The target was a YciI family protein from Brucellaceae.

Target sequence: MIAFRFAVSDPRRTRARAQLHDAHKKHIADAPFEVLMSGPAFQEGSDATTAALLIANVATLAELDSFNLTDPYVKSGVYIKTWILEWKNSEILRII

Starting binder sequence: DEEENEGESSSEYRRRLKRAVRDLAEELKRAIEDEFERAREAGDDNDDDDEDLLWIAEFLEEIVRAFERIVRAFLTNKRIRKFDD

Structure prediction before any mutation:
Amino acid sequence: MIAFRFAVSDPRRTRARAQLHDAHKKHIADAPFEVLMSGPAFQEGSDATTAALLIANVATLAELDSFNLTDPYVKSGVYIKTWILEWKNSEILRII
Amino acid sequence: DEEENEGESSSEYRRRLKRAVRDLAEELKRAIEDEFERAREAGDDNDDDDEDLLWIAEFLEEIVRAFERIVRAFLTNKRIRKFDD
Repeated sequence: MIAFRFAVSDPRRTRARAQLHDAHKKHIADAPFEVLMSGPAFQEGSDATTAALLIANVATLAELDSFNLTDPYVKSGVYIKTWILEWKNSEILRII
Repeated sequence: DEEENEGESSSEYRRRLKRAVRDLAEELKRAIEDEFERAREAGDDNDDDDEDLLWIAEFLEEIVRAFERIVRAFLTNKRIRKFDD
């Protein structure tokens, strides 16, 4: 199934974000599922909000939830809040 | 740009995709709103953490719009391998 982890970053924790960046990238690279896309949602021309999106092909939402709870950015509070969504119409993504 | 010469199925696909992405953005919005509702039902004892939730609520429309834009860009620009920082 296709699922999303959407995260809102704490703009006050830029030092922690920089220090944990390598660990965060390794965590994504070591995911036990296919990561289709991962990265900041926007920062170009806007300083107001930093959001991040991860798109994954997972067997279950619980698999993505466990991955999220062990993400160094979640554990450290670099991500203030996260949400997990299943895309129920994932059939439309056959081009991917 | 991704439209094939095979005709109208490409136009219909783009419209269905746009609606599917919009529906997903609304689902994200509801998930955020439900979290705020649960926090209110917990009796307002979490007032120290309310500042972050209020900030997110204040920017909710921009957050949802950013999500929608990124998902749409990903689905329409398949040659981009990574969006990572």

All structures and binding changes were computational predictions, not laboratory measurements.

## Design 1

Following replacement of binder glutamate 27 to serine, the complex was predicted to be less stable. Glu27, in the binder's first helix, had rested against Leu85 on a target strand. Serine may have been too short to cover that leucine, but the variant could not be placed reliably on the target. The starting binder remained the current lead.

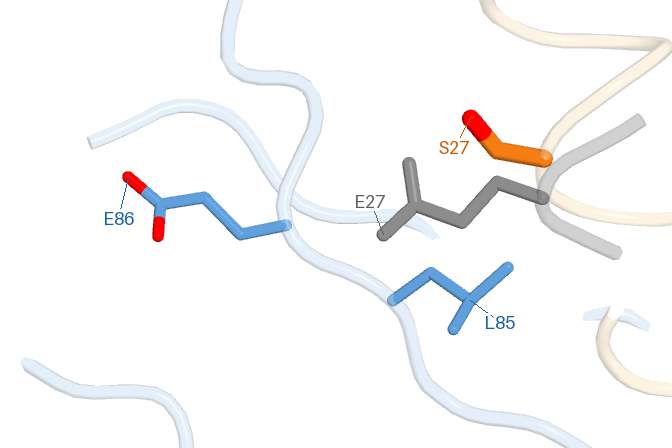
Glutamate 27 to serine near target Leu85 and Glu86, with the old side chain gray, the new one orange and target residues blue. Only one of the repeated predictions is pictured each time, with dashes for its possible hydrogen bonds; the discussion ignores those that don't recur across predictions.

## Design 2

Isoleucine 32 to phenylalanine, applied to the same helix, yielded a much looser binder in the prediction. Ile32 had lain against target Trp83. A rigid aromatic ring may have been too bulky there, although the modelled complex was too uncertain to show this. The replacement was discarded.

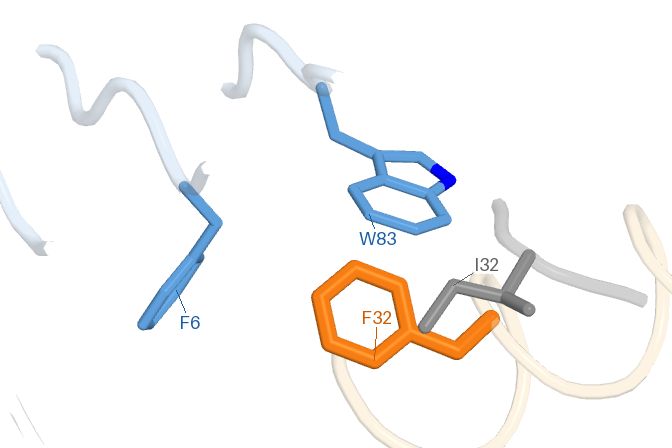
Isoleucine 32 to phenylalanine, with target Phe6 and Trp83.

## Design 3

The affinity of the glutamate 35 to phenylalanine variant was estimated to be far lower than that of the current lead. Glu35, also in the first helix, had formed a salt bridge with target Lys81 and a hydrogen bond to target Trp83. A phenylalanine side chain can form neither, which plausibly explained the loss. No dependable binding arrangement emerged, and the design was dropped.

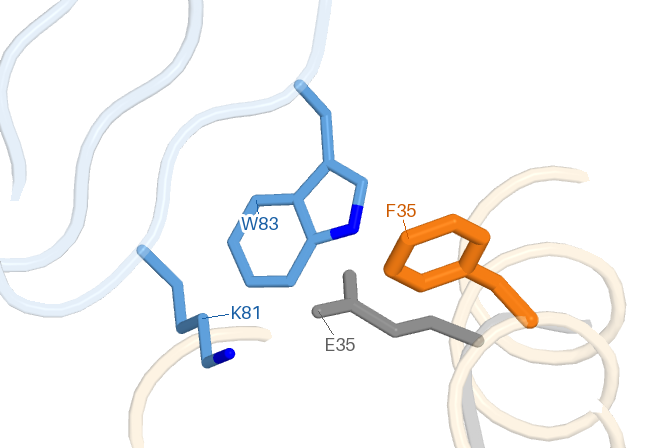
Glutamate 35 to phenylalanine, overlaid on the earlier design's pose, with target Lys81 and Trp83.

## Design 4

Our model estimated that glutamate 35 to aspartate boosted binding. The shorter acid kept the hydrogen bond to target Trp83 but gave up the salt bridge with target Lys81, while binder Leu75 lost contact with target Ile96. Together with the phenylalanine result, this suggested that the hydrogen bond mattered more than the salt bridge. Aspartate's lower flexibility may have helped, since no added contact explained the gain. This design became the current lead.

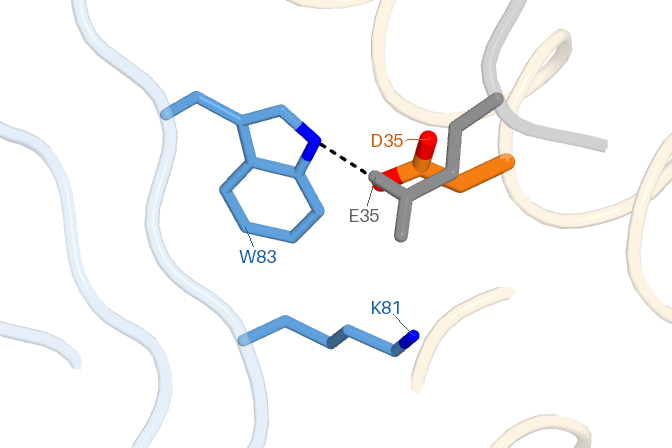
Glutamate 35 to aspartate, with target Lys81 and Trp83.

## Design 5

Phenylalanine 83 to glycine, in the binder's C-terminal loop, was annotated as affinity-reducing in the prediction. The ring had only grazed target Gly39, and glycine made no lasting contact. The binder settled differently: its Tyr13 left target Ile92, its Leu17 left target Trp87, and its Ala20 moved from Trp87 to Ile92. The cost may therefore have been indirect, arising far from the replacement. Binder Phe83 was retained.

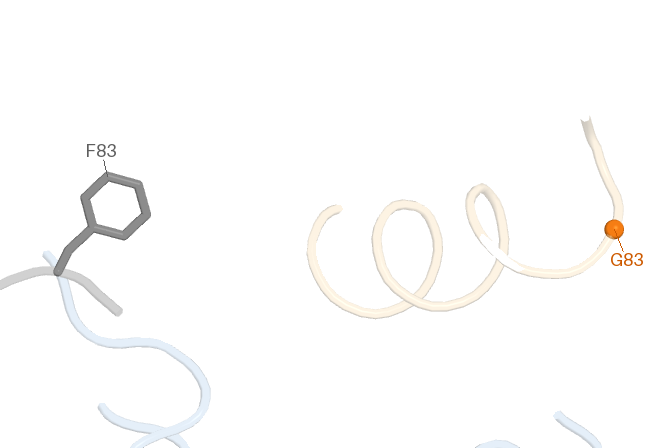
Phenylalanine 83 to glycine, with the old binder overlaid on the new pose and no target residue near enough to draw.

## Design 6

Following replacement of alanine 20 to isoleucine, the modelled complex was less stable. In the current lead, this first-helix alanine touched target loop residues Trp87 and Asn89, whereas isoleucine touched Trp87 and Ile92. Binder Leu17 and Val21 both lost Trp87, and binder Glu27 lost target Leu85. In this setting, the branched side chain may have held its neighbors away from the target. The design was not kept.

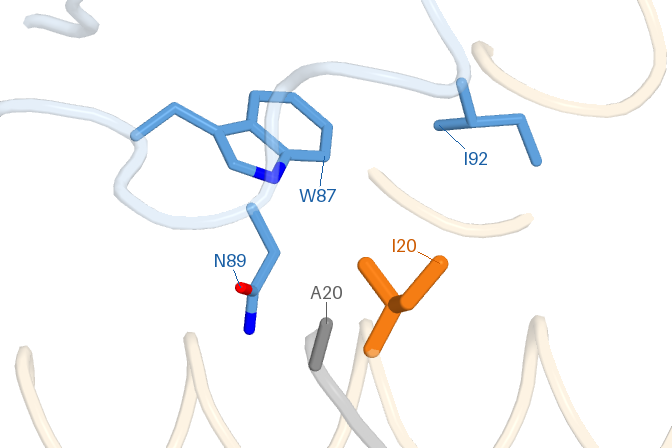
Alanine 20 to isoleucine, with target Trp87, Asn89 and Ile92.

## Design 7

Glutamate 27 to serine, now applied to the lead carrying Asp35, yielded a binder predicted to be looser. Serine only brushed target Leu85, and the binder moved, separating its Tyr13 from target Ile92 and its Leu17 and Ala20 from target Trp87. The repeated loss suggested that glutamate's longer side chain helped seat the first helix. Glu27 was retained.

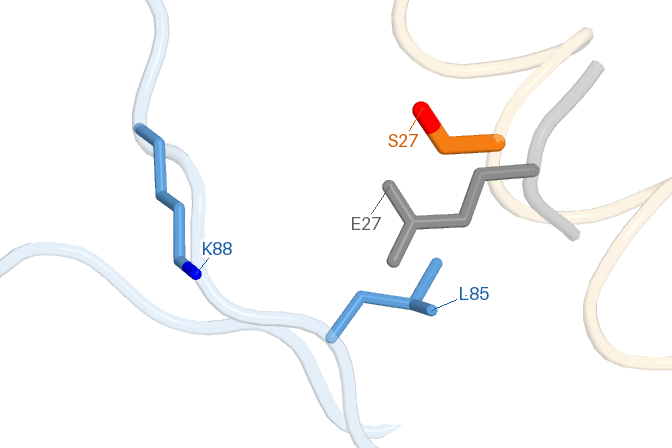
Glutamate 27 to serine, with target Leu85 and Lys88.

## Design 8

For a variant combining alanine 20 to isoleucine, glutamate 27 to glutamine and lysine 82 to asparagine, estimated affinity was lower than that of the current lead. Ile20 met target Trp87 and Glu91, Gln27 only skimmed target Leu85 and Glu86, and loop position 82 stayed out of regular contact.

The repositioned binder brought its Arg16, Ile56 and Ile63 against target Glu91, Trp83 and Val8, respectively. However, its Tyr13 and Leu17 lost target Ile92, and Leu17 also lost Trp87. Ile20 had been unfavorable alone, but the three effects could not be separated here. The set was discarded.

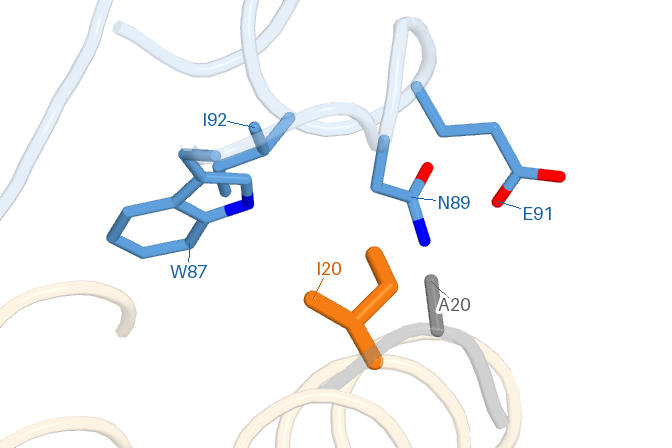
Alanine 20 to isoleucine, with target Trp87, Asn89, Glu91 and Ile92.

## Design 9

Our model estimated that alanine 20 to isoleucine, isoleucine 32 to methionine and isoleucine 70 to leucine together boosted binding. Ile20 lay against target Ile92, and the flexible Met32 preserved the contact with target Trp83. In the second helix, Leu70 kept target Ala41 and Leu53 and also reached Met37, Pro40 and Ala52, a largely nonpolar patch suited to leucine.

The binder again moved. Its Ala31, Ile56 and Ile63 gained target Leu85, Trp83 and Val8, respectively, while its Tyr13 and Leu17 lost the same contacts as in design 8. Broader coverage by Leu70 was a plausible contributor, but neither it nor Met32 was tested alone. All three replacements entered the current lead.

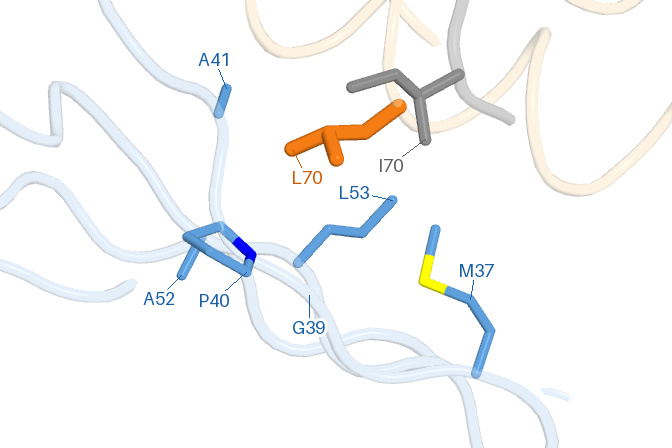
Isoleucine 70 to leucine, with target Met37, Gly39, Pro40, Ala41, Ala52 and Leu53.

## Design 10

The computed annotation for leucine 28 to phenylalanine was affinity-reducing. Both side chains contacted target Phe6, Trp83 and Leu85 from the first helix. Binder Asp35 gained a salt bridge with target Lys81, and binder Ile56 traded target Trp83 for Ile80. Binder Ala31 lost target Leu85, and binder Leu70 lost target Ala52. The larger ring seemed to disturb nearby packing without finding new partners, and Leu28 was retained.

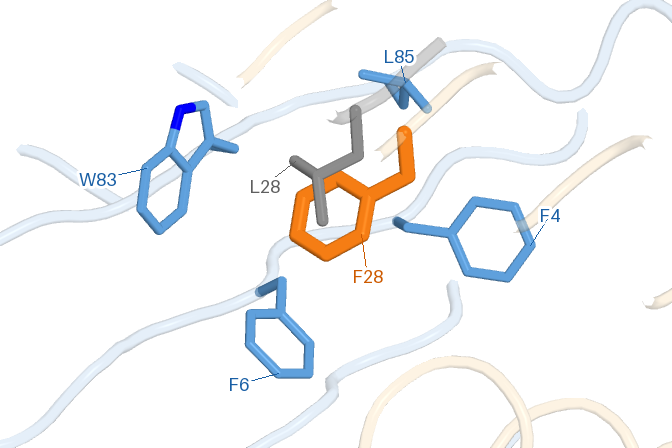
Leucine 28 to phenylalanine, with target Phe4, Phe6, Trp83 and Leu85.

## Design 11

Following replacement of phenylalanine 67 to methionine, the complex was computed to be less stable. From the second helix, Phe67 had spanned target Phe4, Phe6 and Leu53. Methionine reached only Phe6, and binder Phe74 lost target Trp87. This aromatic part of the target's sheet apparently suited a broad ring better than a narrow chain. The current lead was unchanged.

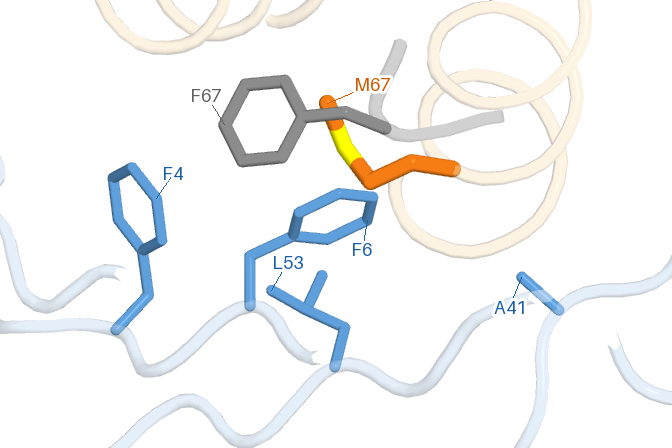
Phenylalanine 67 to methionine, with target Phe4, Phe6, Ala41 and Leu53.

## Design 12

Aspartate 48 to glutamine, applied to the second helix, yielded a tighter binder in the prediction. Neither residue made persistent contact with the target. Elsewhere, binder Arg19 gained a salt bridge with target Glu91, and binder Leu75 reached target Ile95. Glutamine favors helices more than aspartate does and removed a charge from an acidic stretch, so it may have steadied the binder, although this was an inference only. The design became the current lead.

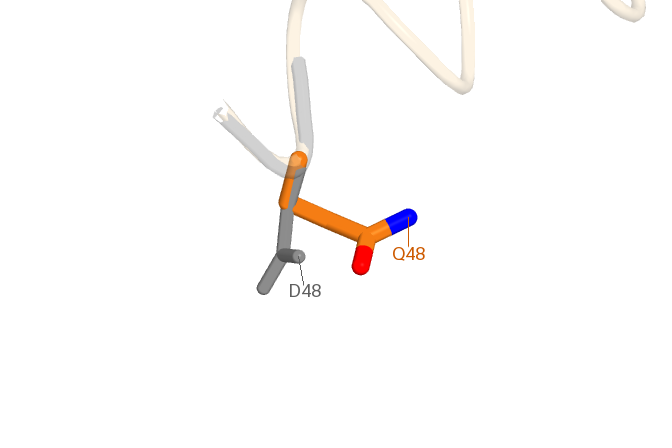
Aspartate 48 to glutamine, with no target residue near enough to draw.

## Design 13

With alanine 66 to threonine, leucine 70 to glycine and valine 71 to alanine, affinity was estimated to be lower than that of the current lead. Thr66 made firmer contact with target Ala41. Gly70, however, retained only glancing contact with target Met37 and Leu53, and Ala71 scarcely reached target Trp87, against which valine had rested. Loss of nonpolar bulk from the second helix was a likely cause, and glycine may also have weakened that helix. No replacement was isolated, and none was kept.

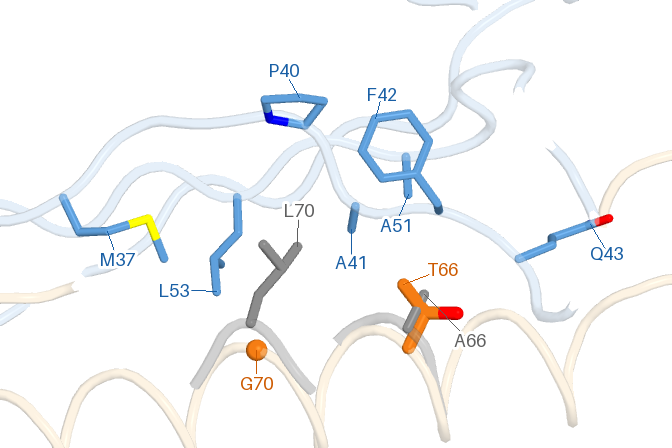
Leucine 70 to glycine and alanine 66 to threonine, with target Met37, Pro40, Ala41, Phe42, Gln43, Ala51 and Leu53.

## Design 14

Our model estimated that glutamate 4 to tyrosine, leucine 24 to methionine and leucine 53 to proline together diminished binding greatly. In the binder's N-terminal loop, Tyr4 gained a backbone hydrogen bond to target Arg94, and Asn5 also bonded to that arginine. Met24 preserved leucine's contacts with target Phe4 and Trp87.

Pro53 lost the contacts that leucine had made with target Lys81 and Trp83. Binder Ile56 also lost target Val8 and Trp83, and binder Phe74 lost target Trp87, despite new nonpolar contacts from binder Leu17 and Phe36. Distortion of the second helix by proline was a plausible explanation, though it was not tested separately. The set was discarded.

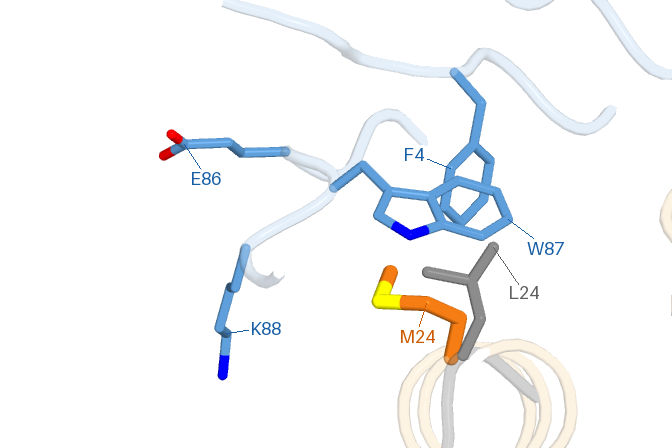
Leucine 24 to methionine, with target Phe4, Glu86, Trp87 and Lys88.

## Design 15

Glutamate 3 to phenylalanine received a predicted annotation of affinity-enhancing. Glu3, in the binder's N-terminal loop, had no stable partner on the target. Phe3 lay against Glu91 and made a backbone hydrogen bond to Arg94, both in the target's C-terminal helix, although binder Leu75 lost target Ile95. The ring may have anchored the loop while removing a negative charge unsuited to lying beside Glu91. This design became the current lead.

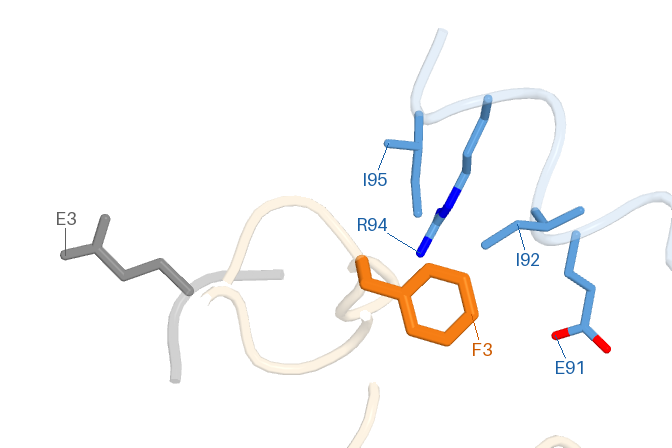
Glutamate 3 to phenylalanine, with the old binder overlaid on the new pose and target Glu91, Ile92, Arg94 and Ile95 shown.

## Design 16

Following replacement of arginine 81 to phenylalanine, the complex was predicted to be about equally stable. Arg81, in the binder's C-terminal loop, had made no consistent contact, whereas the ring lay against target Met37 and Gly39. The added contacts brought no evident benefit, perhaps because ordering a flexible tail offset them. The replacement was not carried forward.

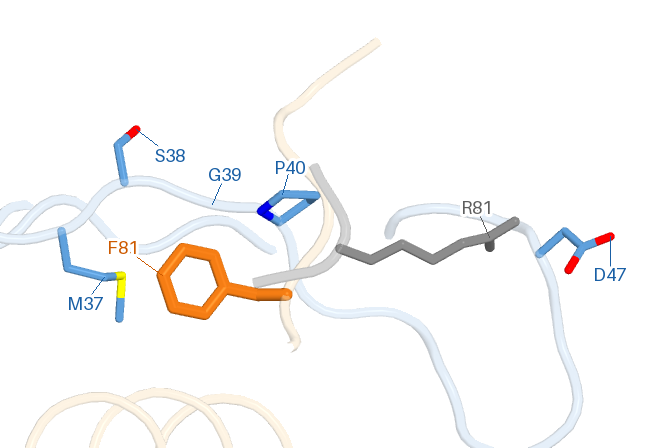
Arginine 81 to phenylalanine, with target Met37, Ser38, Gly39, Pro40 and Asp47.

## Final design and interface preferences

Design 15 was the best overall, with a confidently modelled interface and predicted binding far better than that of the starting binder. It differed from the start at Phe3, Ile20, Met32, Asp35, Gln48 and Leu70.

Final binder sequence: DEFENEGESSSEYRRRLKRIVRDLAEELKRAMEDDFERAREAGDDNDQDDEDLLWIAEFLEEIVRAFERLVRAFLTNKRIRKFDD

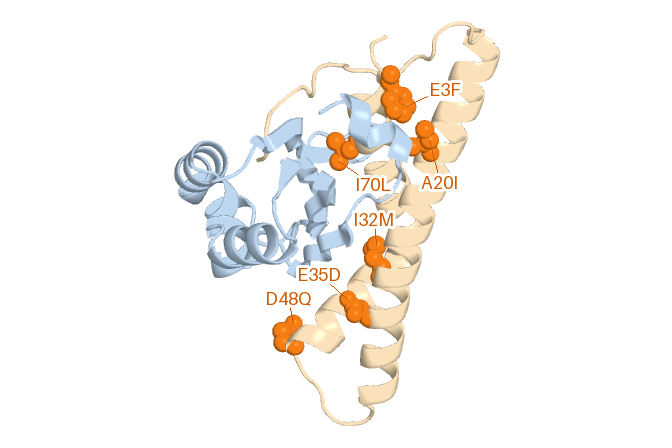
The final complex, with the target pale blue, the binder pale orange and side chains that differ from the start as orange spheres.

The predictions favored two helices presenting well-fitted nonpolar side chains to the target's sheet. In the first, Leu24, Leu28 and Met32 covered target Phe4, Phe6, Trp83 and Trp87. In the second, Leu53, Ile56 and Ile63 covered the area around target Val8, Lys81 and Trp83. An aromatic ring at binder position 67 suited target Phe4, Phe6 and Leu53, while binder Leu70, Val71 and Phe74 extended the interface across target Met37, Pro40, Ala41 and Trp87.

At the edges, the predictions favored a short acid at binder position 35, hydrogen-bonded to target Trp83, and glutamate over serine at 27. They also favored glutamine over aspartate at 48, away from the interface, and phenylalanine at 3, near target Glu91 and Arg94. Binder Arg16 and Arg19 supplied positive partners for Glu91.

The predictions argued against phenylalanine at binder positions 28, 32 and 35, methionine at 67 and glycine at 83. Isoleucine at 20 was unfavorable alone and appeared in an improved design only alongside Met32 and Leu70. Proline at 53 and small residues at 70 and 71 also appeared best avoided, although that evidence came only from combined replacements.